The target was deoxyribose-phosphate aldolase from Bacillota, possibly one domain of it: MNKKIANMIDHTILKATATKEDVVKLCKEAKEYGFFSVCINPTNIELAKEELKGSDVKVCTVIGFPLGANTSAVKAFETKDAIVKGADEVDMVINIGALKDK

The starting design was a 91-residue minibinder: GPAAREQRRRMRGFRIAVDADDDAIASVRFRDPSGVRVHVGPRPLTEEEARRALRREAAPFRDEFRAELREAARDEAPLIARIARRLLRLL

The predicted pose of the binder on its target:
């Protein structure tokens, strides 16, 4: 099993219809194949942390997903909440329109 | 040498968010392994966006990365092989 490629992979499920069973399967695959992390919507952080307990697989979640157009205060709250719930990494979608205005 | 060590560091920090169901690329990014990361992404990428991002970010270690992908495409683990073949088609 190629660990170099596996350790680059953030194993991801972000669809609105993702179930708890989908998240559990995602975590099992990440442990089995040695993926670096799983990426899931914020409501699944605690489930993913429990499923990955004792492993090296990291939990990543998304902030301001998918448009990046949430206010800065809302994104800050999402980030703090995610970290308190056990996220190891966050992927924030920046506000492209705001970046271009500067 | 130092250049080879830096190339290996960059490759270890390289991250690809791959959707578990359809192998769509959600982001291609370089991450510093030392902390919480904030970047542009993830977002659904078109195939052309994913190709451009992958080629750009892997450029410093392209030959080594391609060689590892070719080996992984023959891996006994079907999921690893499927991901590797997907990435080779984008390079």
């Amino acid at each position: 099993m190629n660990k170099k490629i596996a350790n680059m992979i953030d194993h991801t499920i972000l669809k609105a219809t993702a179930t708890k069973e989908d998240v559990v399967k995602l975590c099992k695959e990440a442990k089995e194949y040695g993926f670096f992390s799983v990426c899931i919507n914020p409501t699944n952080i605690e489930l993913a942390k429990e499923e990955l307990k004792g492993s090296d697989v990291k939990v990543c979640t998304v902030i301001g997903f998918p448009l990046g157009a949430n206010t800065s205060a809302v994104k800050a709250f999402e980030t703090k909440d995610a970290i308190v719930k056990g996220a190891d990494e966050v992927d924030m979608v920046i506000n492209i329109g705001a970046l271009k205005d500067k | 040498g130092p250049a080879a060590r830096e190339q290996r560091r960059r490759m270890r920090g390289f991250r690809i968010a791959v959707d578990a169901d359809d192998d769509a690329i959600a982001s291609v990014r370089f991450r510093d392994p030392s902390g919480v990361r904030v970047h542009v992404g993830p977002r659904p990428l078109t195939e052309e966006e994913a190709r451009r991002a992958l080629r750009r970010e892997a450029a410093p270690f392209r030959d080594e990365f391609r060689a590892e992908l070719r080996e992984a495409a023959r891996d006994e683990a079907p999921l690893i092989a499927r991901i590797a073949r997907r990435l080779l088609r984008l390079l």

The binder's first strand paired with the target backbone along M8, D10 and T12. Its third and fourth helices covered a largely hydrophobic patch including target I5, M8, Y33 and F35, while its arginines met target D10, E89 and D91. All structures were modeled, so every effect on binding is a prediction, not a measurement. Each variant was made from the current lead, initially the starting design, and compared with it.

The swap M11->H replaced a first-helix methionine that packed against target M8. It was predicted to leave binding essentially unchanged. The histidine only grazed M8, but binder F14 moved against that residue, perhaps compensating.

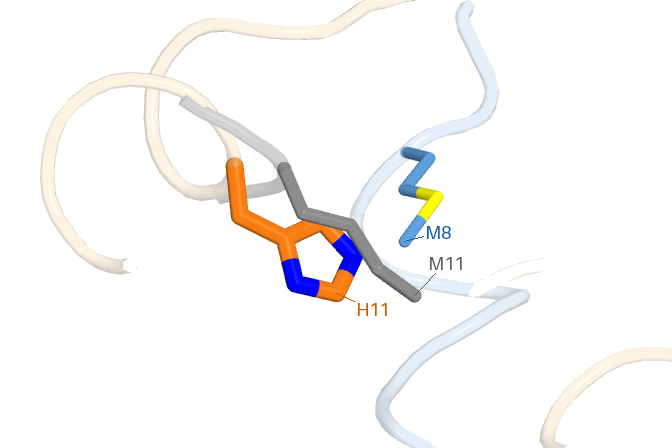
M11->H beside target M8, with the old side chain in gray, the new one in orange and target residues in blue. Only one of the repeated predictions is pictured each time, with dashes for its possible hydrogen bonds; a bond that most other predictions lack is treated as absent in the text.

I83->F altered a fourth-helix residue resting on target I9 and F35. Against the current lead, predicted binding was a tie. The ring kept both contacts and reached target H11, suggesting room for a larger hydrophobic group but little reward for it.

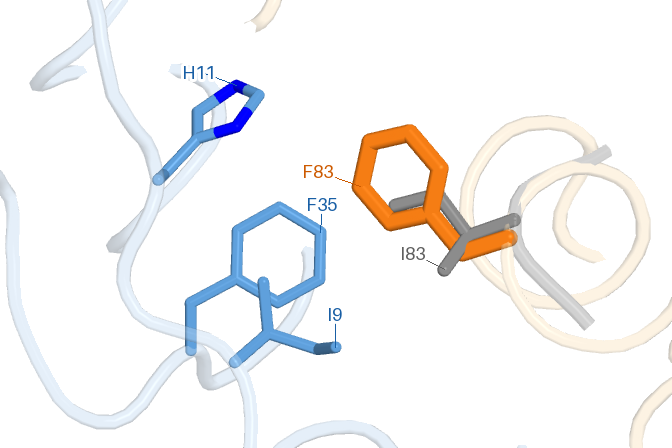
I83->F with target I9, H11 and F35.

I16->K changed a first-strand residue whose backbone hydrogen-bonded to target M8 and D10. This variant was predicted to bind far worse, and no reliable complex emerged. Lysine can form the same backbone bonds, so the contacts alone did not explain the loss. The hydrophobic, beta-branched isoleucine may have held the strand in shape for pairing.

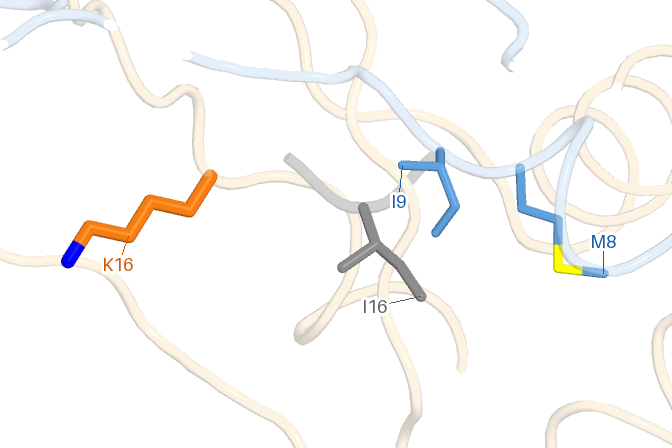
I16->K laid onto the earlier design's pose, with target M8 and I9.

H39->F replaced a third-strand histidine that packed against target D91 and hydrogen-bonded to it. The swap seemed inconsequential for predicted binding. Phenylalanine retained the packing without the hydrogen bond, which implied that the bond contributed little.

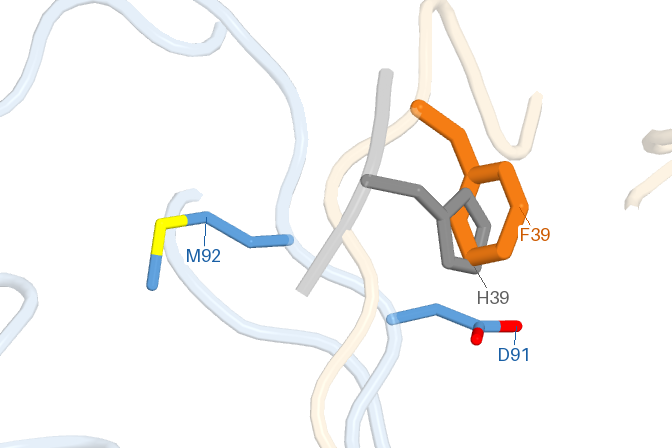
H39->F with target D91 and M92.

H39->Y put a hydroxyl-bearing ring in place of the same D91-contacting histidine. Binding was expected to stay about the same. Tyrosine packed on D91 and made a backbone hydrogen bond to target M92, without restoring the side-chain bond. Any of these rings apparently sufficed.

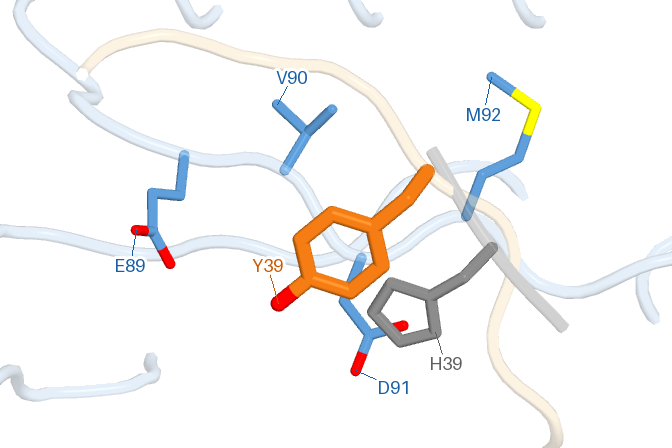
H39->Y with target E89, V90, D91 and M92.

V18->P altered a first-strand valine that packed on target I9 and paired with the backbone of D10 and T12. In predicted binding, the current lead held a large advantage, and the variant could not be placed on the target with confidence. Proline lacks an amide hydrogen and distorts strands, so it probably broke the pairing.

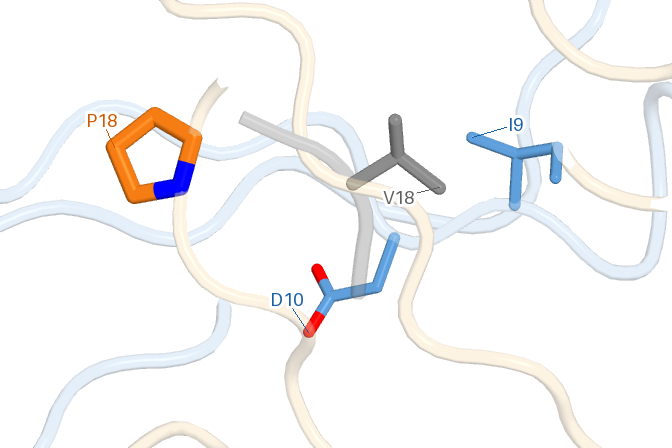
V18->P laid onto the earlier design's pose, with target I9 and D10.

A20->S changed the loop just beyond that strand, where the alanine shared a backbone hydrogen bond with target T12. The variant was modeled to bind about as well as the current lead. Serine kept that bond and added another from its hydroxyl to the T12 backbone. The new bond may only have replaced one to water.

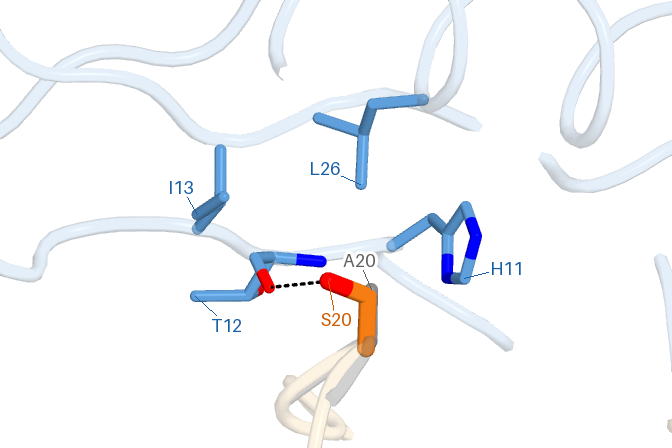
A20->S with target H11, T12, I13 and L26.

A17->K lengthened a first-strand residue that lay against target D10. Placed in the current lead, it appeared neutral for predicted binding. The lysine touched target T12 and formed salt bridges with D10 and D91, but binder R29 lost its bridge to D10. The positive side chains may simply have competed for the same acidic patch.

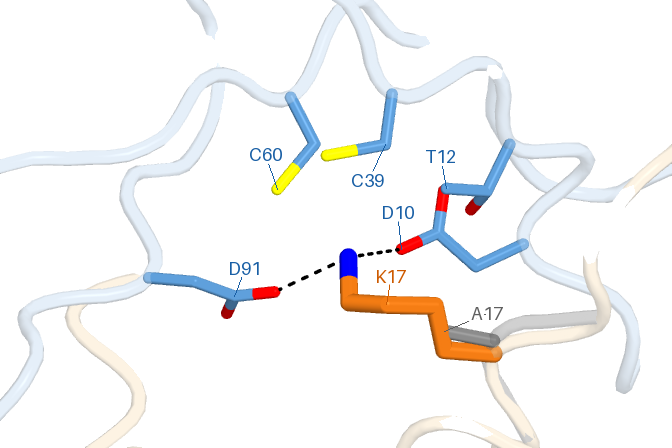
A17->K with target D10, T12, C39, C60 and D91.

A20->W put a bulky ring on the loop residue bonded to the backbone of target T12. No real change in binding was predicted. Tryptophan kept that bond, packed against target I13, D22, K25 and L26, and hydrogen-bonded to E29. Several contacts elsewhere shifted, including the loss of binder P42 packing on target V62. As with serine, added contacts brought no net gain, suggesting that the backbone bond mattered more than the side chain.

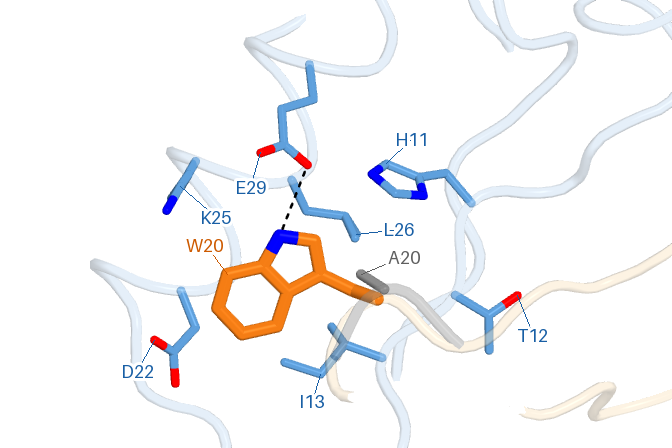
A20->W with target I13, D22, K25, L26 and E29 among the residues drawn.

F14->L replaced a first-strand phenylalanine that only brushed target M8. The predicted advantage in binding went to the variant, which became the current lead. Leucine touched M8 just as lightly, while binder A20 gained packing on target I13 and binder A17 lost it on D10. These small shifts did not clearly explain the gain, although the smaller side chain may have let the strand settle better.

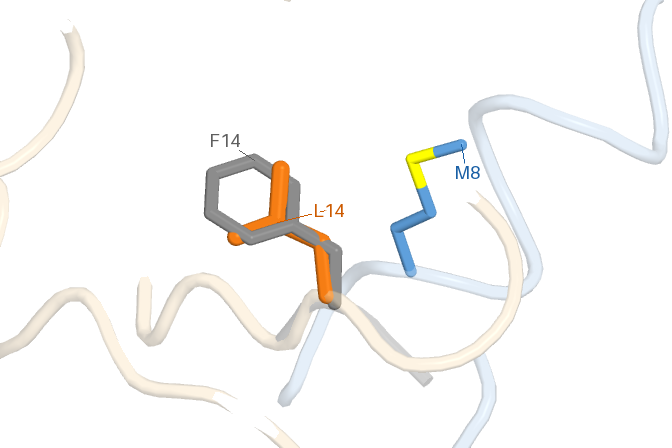
F14->L beside target M8.

L69->K changed a third-helix leucine that packed on target I5. The variant was expected to bind far worse, and it yielded no trustworthy binding pose. Burying a charge against isoleucine is costly, and the lysine probably disrupted the hydrophobic face of the helix.

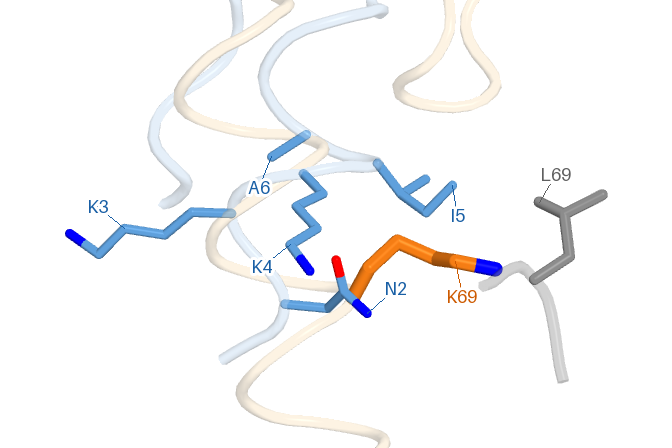
L69->K laid onto the earlier design's pose, with target N2, K3, K4, I5 and A6.

V18->L enlarged the strand residue that touched target I9 and paired with D10 and T12. It seemed to make little difference to predicted binding. Leucine preserved both the packing and the backbone bonds. Together with the proline result, this suggested that the position needed an intact backbone but allowed some latitude in hydrophobic side-chain size.

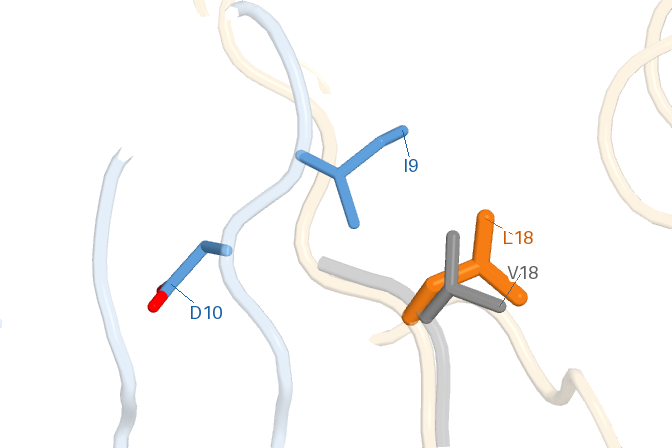
V18->L with target I9 and D10.

V40->P altered the loop after the third strand, where the valine packed against target I94. The swap was predicted to strengthen binding and was carried forward, making F14->L + V40->P the current lead. Proline kept the I94 contact, and no new contact accounted for the improvement. Its ring may have fixed the loop in a shape suited to the target.

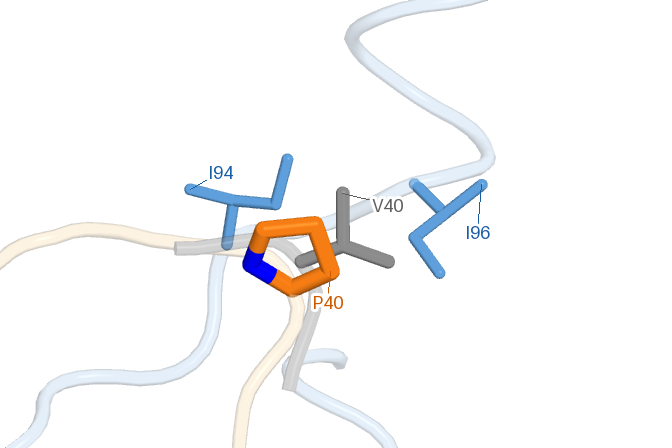
V40->P with target I94 and I96.

R37->P changed a third-strand residue whose backbone, in the current lead, hydrogen-bonded to target V90 and M92. Predicted binding favored the current lead. The proline made no lasting contact with the target, and binder G35, V36 and H39 also lost contacts with V90 or D91. Unlike position 40, this position used its backbone for pairing, so proline probably unzipped the strand from the target.

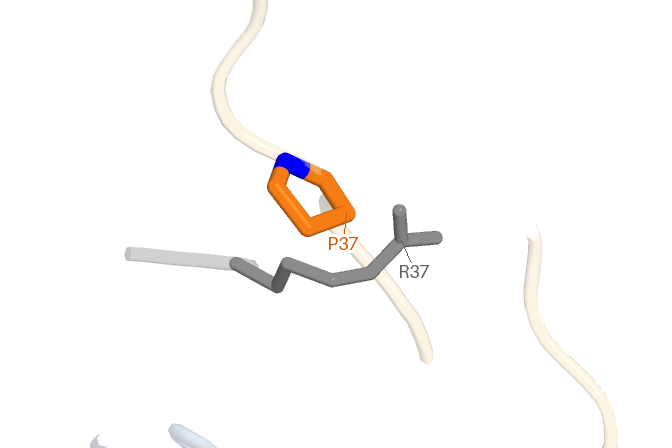
R37->P with the old binder laid onto the new pose, where no target residue was close enough to draw.

F65->I replaced a third-helix phenylalanine that packed against target I5 and M8. The variant was computed to bind worse. Isoleucine lost I5 and scarcely reached M8. Hydrophobicity alone was apparently insufficient, and the ring's reach was probably needed to span both residues.

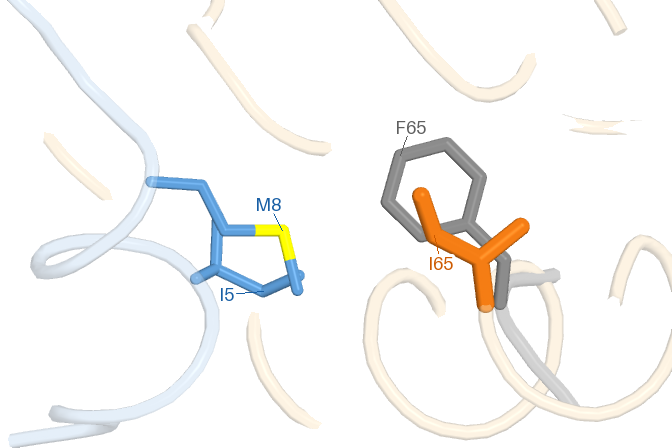
F65->I with target I5 and M8.

E68->L changed a third-helix glutamate that hydrogen-bonded to target N2, formed a salt bridge with K4, and packed on K4 and I5. In the current lead, the swap appeared unfavorable to predicted binding. Leucine kept the packing but lost both polar interactions. Binder E71 picked up a hydrogen bond to N2, yet binder F65, A72 and D75 lost packing on target I5, N2 and M1, respectively. The carboxylate probably helped anchor the helix at the target's N-terminus.

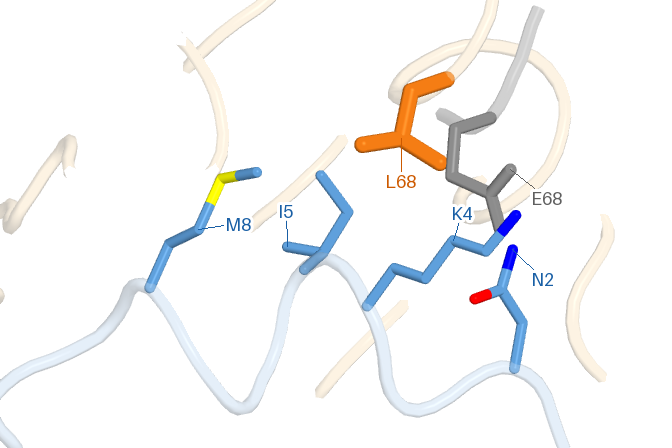
E68->L with target N2, K4, I5 and M8.

The best design overall was F14->L + V40->P, with a confidently modeled interface and far better predicted binding than the starting design: GPAAREQRRRMRGLRIAVDADDDAIASVRFRDPSGVRVHPGPRPLTEEEARRALRREAAPFRDEFRAELREAARDEAPLIARIARRLLRLL

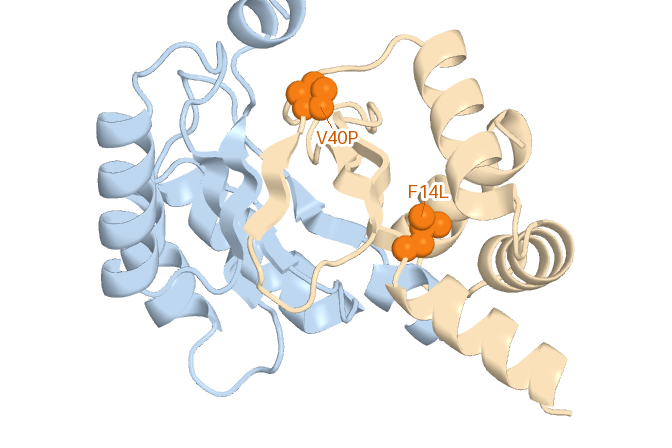
The whole final complex, with the target in pale blue, the binder in pale orange and the side chains that differ from the start as orange spheres.

The predictions favored a binder that paired with the target backbone in two places: through binder I16, V18 and A20 along target M8 to T12, and through binder G35, R37 and H39 along target V90 to I94. Proline was disfavored within those strands, at 18 and 37, but favored in the loop at 40. Isoleucine was strongly preferred to lysine at 16, valine or leucine served at 18, and leucine was preferred to phenylalanine at 14.

At the target's N-terminal helix, the predictions favored a large aromatic residue at binder position 65, an uncharged hydrophobic one at 69 against target I5, and an acidic one at 68 for target N2 and K4. Swaps at binder positions 11, 17, 20, 39 and 83 were tolerated, but extra salt bridges, hydrogen bonds or bulk there brought no predicted gain. The main things to avoid were blocked backbone pairing, positive charge at 16 or 69, less reach at 65 and loss of the carboxylate at 68.